Side-chain changes in a minibinder against L-dopachrome isomerase

The binding site on L-dopachrome isomerase from Schizopora paradoxa places hydrophobic side chains close to charges of both signs and to exposed loop backbone. A binder must cover the nonpolar surface without leaving the neighbouring polar groups short of partners. All structures and outcomes here were computed rather than measured, so every statement about affinity is a prediction from a modelled interface.

Target sequence: MPFIQLETNIKVEDSKTLVTKLSKLSSRLLGRPESLILVKYTHNEALCFDGTFEPAFCLQAASLGDFSPEKNPGLIAEYTAFLKENLPGADDKRGFVVFHDPGPDSIGFTGTTIAQLLKKAKEGSQ

Starting binder, 79 residues: NNLTPEQLEEAAEDALALLILEFEFYREAKGDKQDKENLELFYNQLEEIRKKNYKYMSEEVKKKYKKFEKILKKKIKEK

Co-folded model of the target and the binder:
Amino acid sequence: MPFIQLETNIKVEDSKTLVTKLSKLSSRLLGRPESLILVKYTHNEALCFDGTFEPAFCLQAASLGDFSPEKNPGLIAEYTAFLKENLPGADDKRGFVVFHDPGPDSIGFTGTTIAQLLKKAKEGSQ
Amino acid sequence: NNLTPEQLEEAAEDALALLILEFEFYREAKGDKQDKENLELFYNQLEEIRKKNYKYMSEEVKKKYKKFEKILKKKIKEK
């Protein structure tokens, strides 16, 4: 159940096409269907890197069980390549790609935590 | 970090349970519009669980693993 947030000072004219491409990329990279992926794009002209407002970005991805030291370098390379291709003037030296695993107690869907849904599923299968 | 045998078994059960839960959400969202590409994503994730976690599963959890594997294979063949 990935949640992808892209914040950048780079203005993109067709942000819906950008998020659609990012959703499809994330489905391929994380092995999750798009129906379980949430994508957010934010244009923030005040985003600052190295004390300047030249093109910069921050991509954050939260997902359960998709990140590890072994997988992360490849994932970061893929997301960085996407950003360089789709954000005009993007520079891989002026942004971060950050991964989070929130844990099942700290992510909710359908009005409860994933931990509660897992608990019910395990109890129901007895 | 060195996990105990009990922690490894619980992590393995949770990994499988989470994947099955995600499949139930996918199935509910798509109904008869499930497609081969997305079903293969679930199968690939199940194969990763087999490589990493299967050896730590209880016999009961291994039975659940095999049942879900059969369901995915059948659905993929039907597409």
């Amino acid at each position: 159940m990935p949640f992808i947030q892209l914040e950048t000072n780079i203005k993109v004219e067709d942000s819906k096409t950008l998020v659609t491409k990012l959703s499809k990329l994330s489905s391929r990279l994380l092995g999750r269907p798009e129906s379980l992926i949430l994508v957010k794009y934010t244009h923030n002209e005040a985003l600052c890197f190295d004390g300047t407002f030249e093109p910069a970005f921050c991509l954050q991805a939260a997902s359960l069980g998709d990140f590890s030291p072994e997988k992360n370098p490849g994932l970061i390379a893929e997301y960085t390549a996407f950003l360089k291709e789709n954000l005009p003037g993007a520079d891989d030296k002026r942004g971060f790609v950050v991964f989070h695993d929130p844990g099942p107690d700290s992510i909710g869907f359908t009005g409860t935590t994933i931990a509660q849904l897992l608990k019910k599923a395990k109890e129901g299968s007895q | 970090n060195n996990l105990t045998p009990e922690q490894l078994e619980e992590a393995a059960e949770d990994a499988l349970a989470l994947l099955i839960l995600e499949f139930e959400f996918y199935r509910e969202a798509k109904g008869d519009k499930q497609d081969k590409e997305n079903l293969e994503l679930f199968y690939n994730q199940l194969e990763e669980i087999r490589k990493k976690n299967y050896k730590y599963m209880s016999e009961e959890v291994k039975k659940k693993y095999k049942k879900f594997e059969k369901i995915l294979k059948k659905k993929i063949k039907e597409k």

In the starting model, binder helix 1 lay against target Met1, Leu36, Leu64, Phe109, Leu117 and Leu118, with salt bridges to Arg32 and Lys122. Helix 2 followed the target loop from Leu30 to Pro33, and helix 3 supplied a hydrogen bond to target Ser125. Each variant changed the binder alone and was compared with the running best, initially the starting design.

Variant 1. A17I enlarged Ala17 in helix 1, which only grazed target Leu118 and Lys122. Predicted affinity was essentially unchanged, and the change was not kept. Ile17 rested against Leu118, and binder Leu21 gained contact with target Ala121, but the extra nonpolar contact apparently added little.

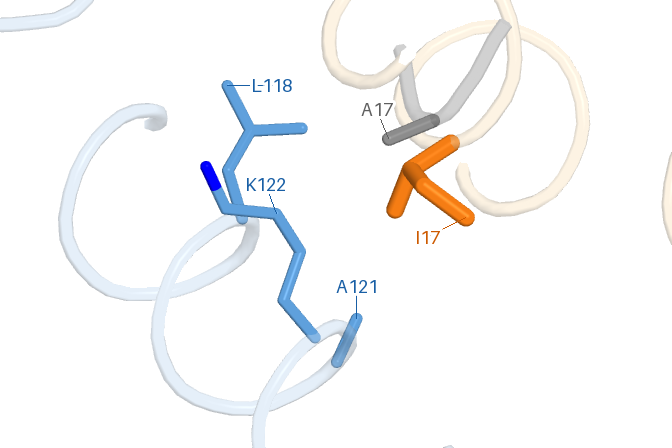
A17I with target Leu118, Ala121 and Lys122; in the close-ups, the old side chain is gray, the new one orange and the target's residues blue. Throughout, dashed lines are the polar contacts of just the one model drawn; the text counts only contacts that most of the models share.

Variant 2. L19F placed an aromatic ring at helix 1 position 19, where leucine had made marginal contact with target Arg32. Predicted affinity fell, so leucine was retained. Phe19 found no lasting partner. Although binder Leu21 and Leu41 gained contacts, Gln45 lost its hydrogen bond to the target Leu30 backbone and its contact with Arg32, which may explain the decrease.

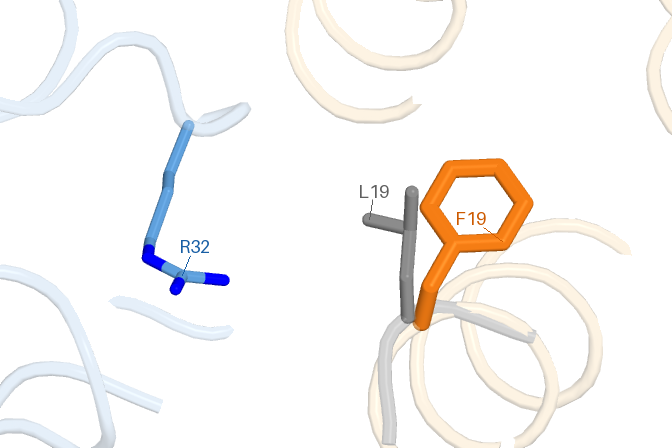
L19F beside target Arg32.

Variant 3. Q45K replaced Gln45 in helix 2, which hydrogen-bonded to the backbone of target Leu30 and lay against Arg32. Predicted affinity rose, and this variant became the running best. Lys45 kept the hydrogen bond, touched Gly31 and formed a salt bridge with target Asp66, while binder Glu48 gained another with target Lys71. These ion pairs probably outweighed the cost of bringing a positive charge near Arg32 and Lys71.

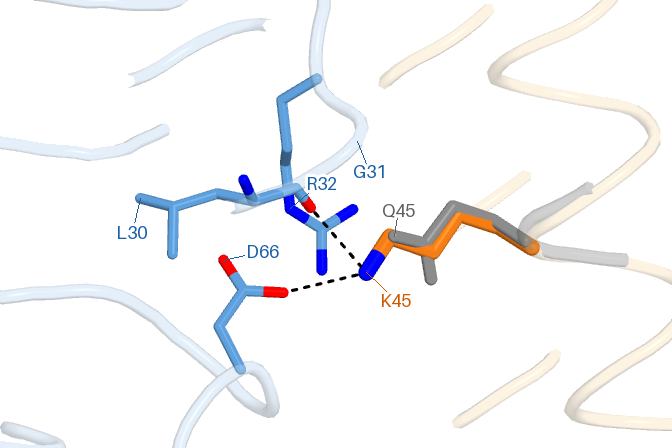
Q45K with target Leu30, Gly31, Arg32 and Asp66.

Variant 4. F25Y added a hydroxyl to Phe25 in helix 1, whose ring sat among target Met1, Phe109 and Leu117. The result was a decrease in predicted affinity, and phenylalanine stayed. Tyr25 kept Met1 and Phe109 and reached Leu36 and Thr110, but left Leu117. Its hydroxyl formed no hydrogen bond with the target and may have been costly to desolvate in these largely nonpolar surroundings.

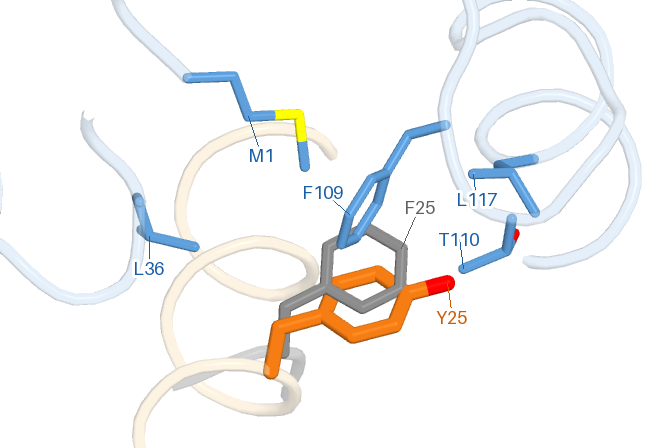
F25Y among target Met1, Leu36, Phe109, Thr110 and Leu117.

Variant 5. E48K reversed the charge of Glu48 in helix 2, the salt-bridge partner of target Lys71. Predicted affinity fell sharply, and the variant was dropped. Lys48 made no persistent contact with the target. The likely cause was the loss of the ion pair, perhaps compounded by repulsion between the two lysines.

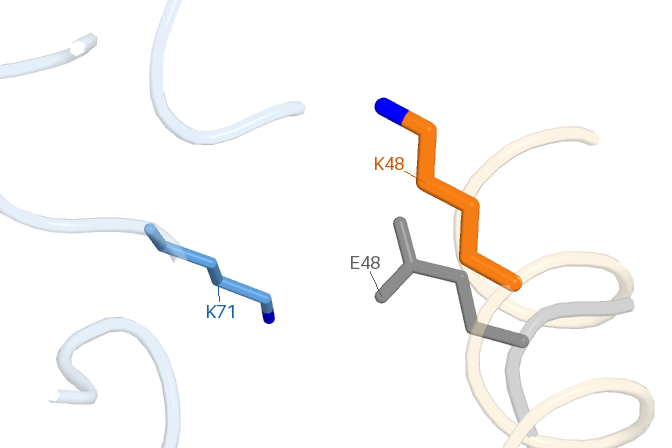
E48K near target Lys71.

Variant 6. K45Y substituted tyrosine for binder Lys45, which bonded to the target Leu30 backbone, touched Gly31 and paired with Asp66. A large decrease in predicted affinity followed, so lysine was retained. Tyr45 lay against Arg32 and hydrogen-bonded to it, but reproduced none of those three interactions. Removing a positive charge from the vicinity of Arg32 and Lys71 apparently could not make up for them.

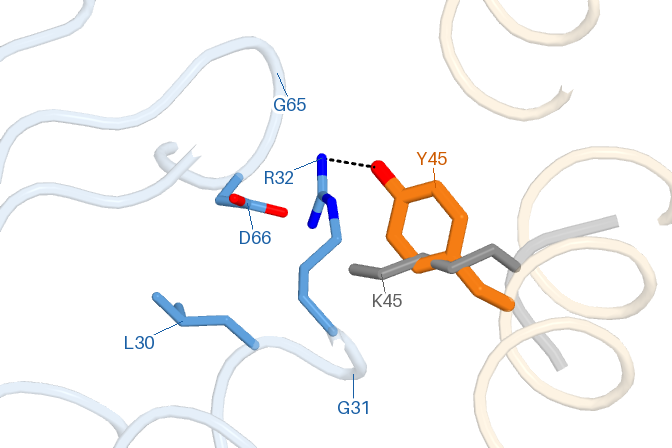
K45Y with target Leu30, Gly31, Arg32 and Asp66.

Variant 7. L41N made helix 2 position 41 polar, where leucine had covered target Gly31, Arg32 and Pro33. Predicted affinity held roughly steady, and the running best was unaltered. Asn41 touched only Gly31, and binder Lys45 was no longer close to the like charge of target Lys71. Either the lost contacts mattered little or reduced repulsion offset them.

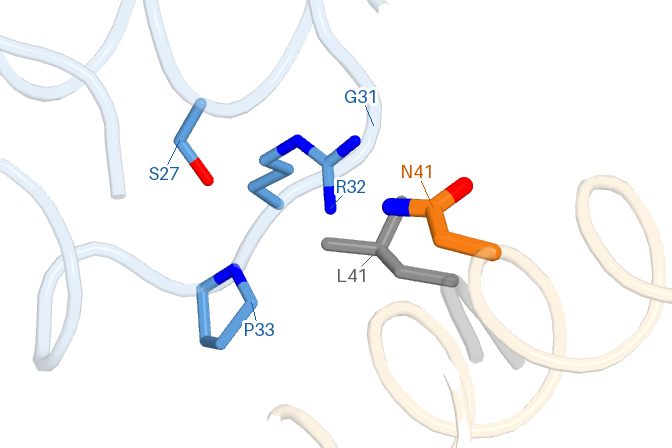
L41N beside target Gly31, Arg32 and Pro33.

Variant 8. E22R and K45F were introduced together. In helix 1, Glu22 had hydrogen-bonded to the target Met1 backbone, paired with Arg32 and touched Leu36, while Lys45 in helix 2 had engaged Leu30, Gly31 and Asp66. Predicted affinity decreased steeply, and neither change was kept. Arg22 touched Met1 and bonded to the Leu64 backbone, but brought a positive charge against Arg32. Phe45 contacted only Arg32. Two lost salt bridges and a new repulsion plausibly explained the result, although the share due to each change was unresolved.

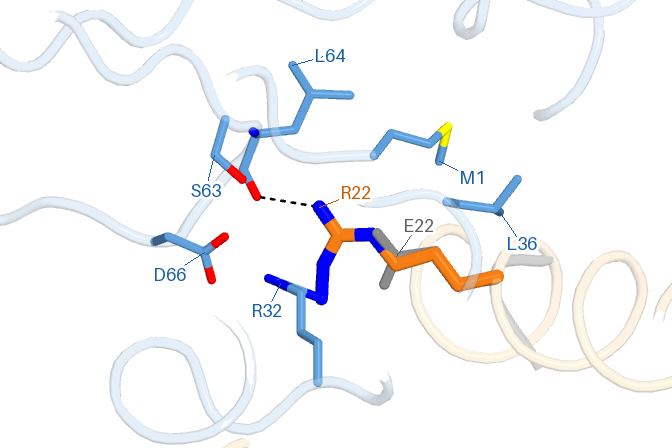
E22R with target Met1, Arg32, Leu36 and Leu64.

Variant 9. L18Y exchanged Leu18 in helix 1, which lay against target Leu64 and Leu118, for tyrosine. Predicted affinity increased, and the change joined Q45K in the running best. Tyr18 contacted Met1, Leu64 and Ile114 and hydrogen-bonded to the Met1 backbone. A ring able to cover nonpolar surface while also supplying a polar bond probably suited this spot, outweighing the loss of Leu118 and minor losses at binder Asn38 and Leu41.

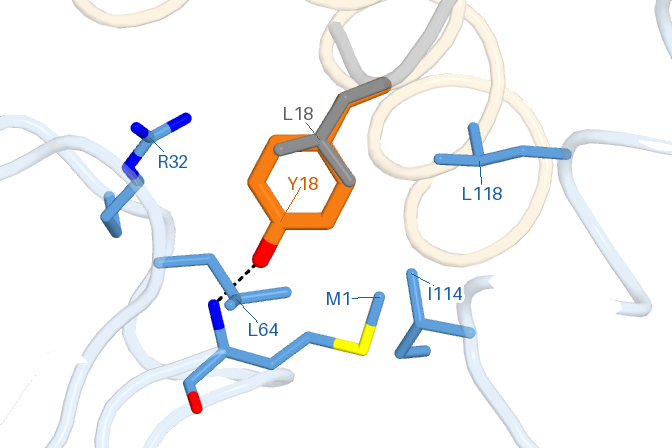
L18Y among target Met1, Leu64, Ile114 and Leu118.

Variant 10. E22L was combined with K51P. Binder Glu22 had contacted target Met1, Arg32 and Leu36, with a hydrogen bond to the first and a salt bridge to the second, whereas Lys51 in helix 2 had no regular target partner. Predicted affinity stayed about level, and the pair was not carried forward. Leu22 touched the same three residues without either polar bond, and Pro51 remained off the interface. Binder Asn38 and Leu41 gained loop contacts, while Phe25 lost target Leu36 and Thr110. Nonpolar contact may have compensated for the polar bonds, though the effect of the proline was not separated.

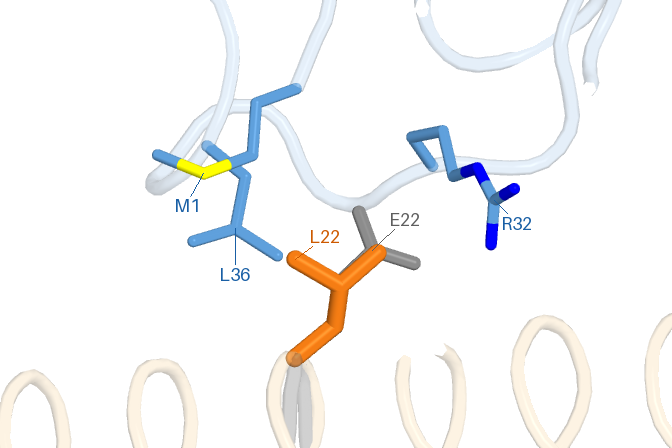
E22L with target Met1, Arg32 and Leu36.

Variant 11. E22I and K64R altered binder Glu22, still bonded to target Met1 and Arg32, and Lys64 in helix 3, which hydrogen-bonded to target Ser125. Predicted affinity fell by a wide margin, and both changes were discarded. Arg64 preserved the Ser125 bond. Ile22 touched Arg32 and Leu36 but not Met1, and binder Lys45 lost contact with Gly31 and Arg32. Since leucine had been tolerated without the polar bonds, the β-branched shape of isoleucine may have fitted poorly, but a cost from Arg64 could not be excluded.

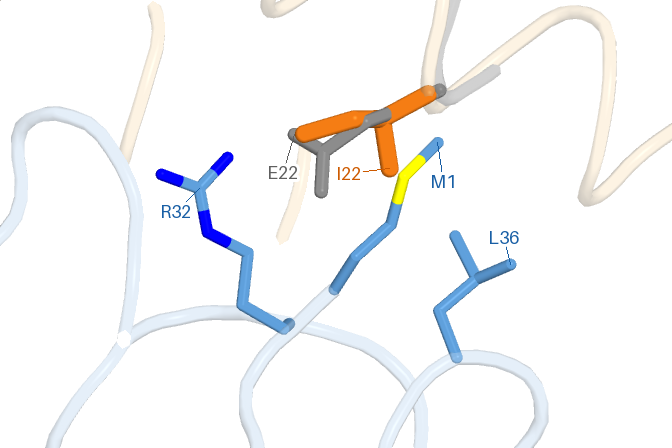
E22I with target Met1, Arg32 and Leu36.

Variant 12. L21F enlarged Leu21 in helix 1, which rested on target Leu117 and Leu118. No appreciable shift in predicted affinity resulted, and leucine stayed. Phe21 contacted Phe109 and Leu117, while binder Phe25 lost Thr110 and Leu117, and Asn38 and Leu41 gained loop contacts. The new ring seemed mainly to redistribute contact over a patch that was already occupied.

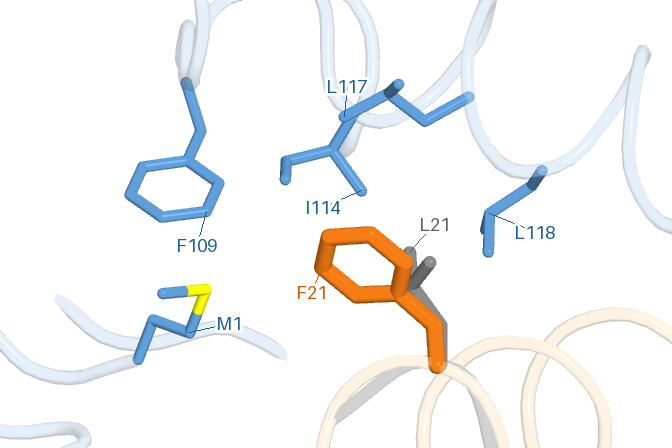
L21F near target Phe109, Leu117 and Leu118.

Variant 13. A17L and N38D changed two peripheral binder residues: Ala17 had brushed target Leu118 and Lys122, and Asn38 in helix 2 had brushed Pro33 and Glu34. Predicted affinity was much as before, so neither was adopted. Leu17 met Lys122 and Asp38 met Pro33, with small contact shifts at binder Leu41 and Phe25. As with isoleucine, extra bulk at position 17 brought no evident benefit.

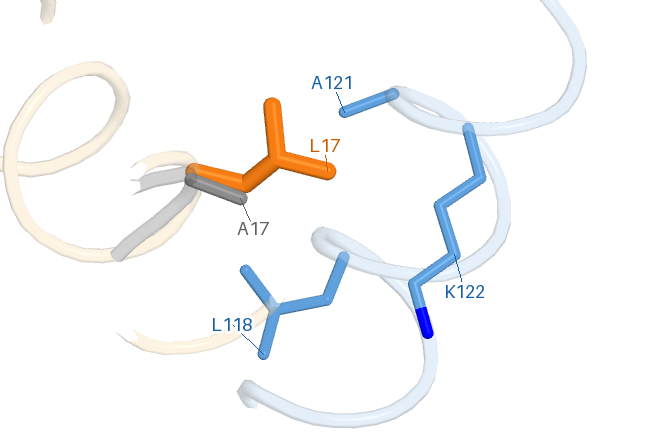
A17L with target Leu118, Ala121 and Lys122.

Variant 14. L19E and E22L swapped the order of an acidic and a nonpolar residue in helix 1. Leu19 had been at the fringe of target Arg32, whereas Glu22 had paired with it and bonded to the Met1 backbone. Predicted affinity rose, and both changes entered the running best. Glu19 took over the Arg32 salt bridge, and Leu22 lay against Met1, Arg32 and Leu36. Contacts at binder Asn38, Leu41 and Phe25 shifted much as in variant 10. The likely advantage was that the ion pair survived while position 22 became nonpolar. The level result for E22L with K51P was consistent with this, although L19E was never tested alone.

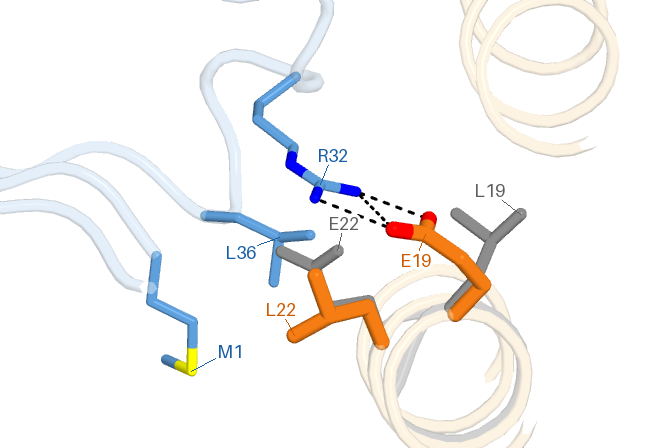
E22L and L19E with target Met1, Arg32 and Leu36.

Variant 15. K30F replaced Lys30 in helix 1, which made only glancing contact with target Ser35. Predicted affinity decreased, and the change was not retained. Phe30 settled against Ser35 and no contacts were lost elsewhere, so the contacts did not explain the result.

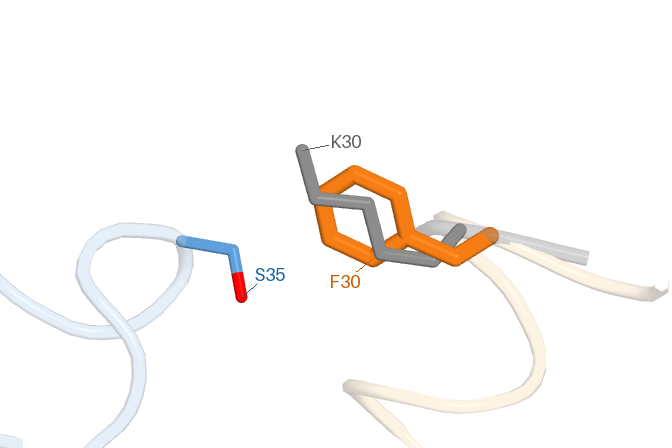
K30F beside target Ser35.

Variant 16. Y18W was paired with K45N. Binder Tyr18 had bonded to the target Met1 backbone and touched Leu64 and Ile114, while Lys45 had held the Leu30 backbone and Asp66. The fall in predicted affinity was large, and the running best stood. Trp18 contacted Met1, Leu64, Ile114 and Leu118, with a hydrogen bond to the Leu64 backbone instead. The shorter, neutral Asn45 bonded only to the Gly31 backbone, and binder Glu48 lost its bridge to target Lys71. The two missing ion pairs were a plausible cause, but the effect of tryptophan was not isolated.

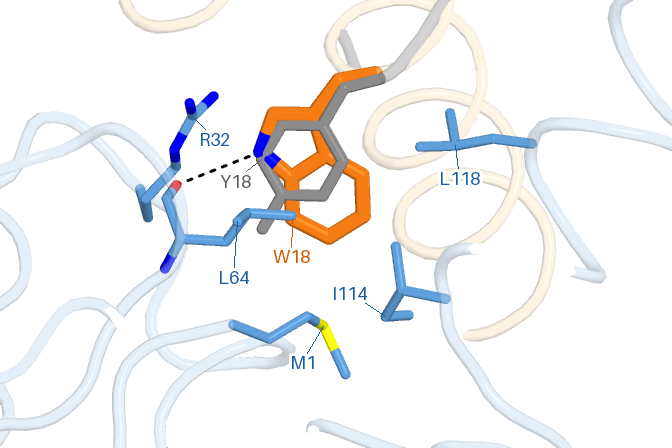
Y18W among target Met1, Leu64, Ile114 and Leu118.

Variant 17. K45F, as a single change, replaced the binder lysine that ran along target Gly31 and Arg32 and bonded to Leu30 and Asp66. Predicted affinity fell, and lysine was kept. Phe45 lay against Leu30, Gly31 and Arg32, and binder Phe42 reached target Leu36. However, both polar bonds at position 45 disappeared, as did the links from binder Glu48 to target Lys71 and binder Lys64 to target Ser125. Nonpolar contact apparently could not replace them.

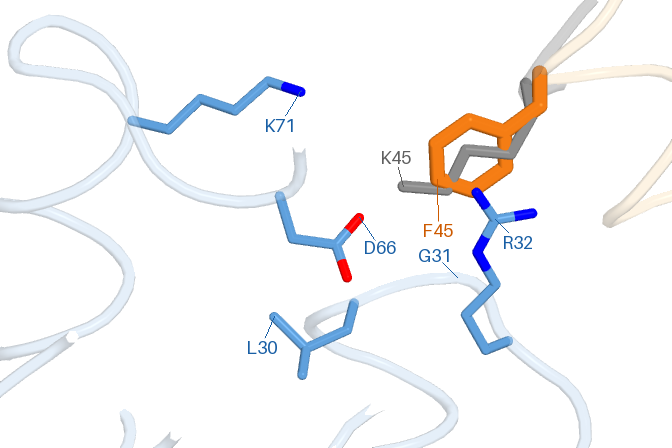
K45F with target Leu30, Gly31, Arg32, Asp66 and Lys71.

The best design overall was variant 14, carrying L18Y, L19E, E22L and Q45K. Its predicted affinity was far higher than that of the starting design, and its interface was modelled with confidence.

Final binder: NNLTPEQLEEAAEDALAYEILLFEFYREAKGDKQDKENLELFYNKLEEIRKKNYKYMSEEVKKKYKKFEKILKKKIKEK

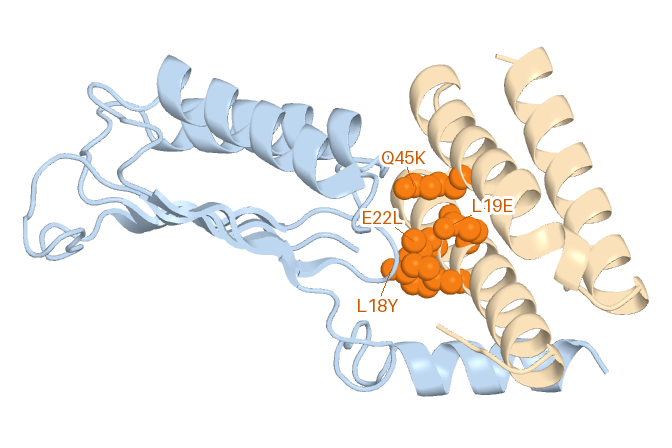
The whole final complex, with the target in pale blue, the binder in pale orange and the side chains that differ from the start as orange spheres.

Against this target, the predictions favored a hydrophobic helix 1 face supported by well-placed charges. The preferred binder had tyrosine at position 18 to cover target Leu64 and Ile114 and bond to the Met1 backbone, phenylalanine at 25 against Phe109 and Leu117, and leucine or phenylalanine at 21. Leucine at 22, against Met1 and Leu36, was favored in combination with glutamate at 19 to pair with Arg32. On helix 2, the predictions favored lysine at 45, reaching both the target Leu30 backbone and Asp66, and glutamate at 48 opposite Lys71. Binder Asp14 paired with target Lys122, and Tyr26 and Phe42 covered Pro33, but these positions were not varied.

The predictions argued against a positive charge at binder position 48, an aromatic residue at 45, tyrosine at 25 and phenylalanine at 19 or 30. Arginine or isoleucine at 22 and asparagine at 45 were also suspect, though each was seen only alongside a second change. Extra bulk at 17 or 21 brought no predicted gain, so the models favored matching the target's charges and backbone groups over simply enlarging side chains.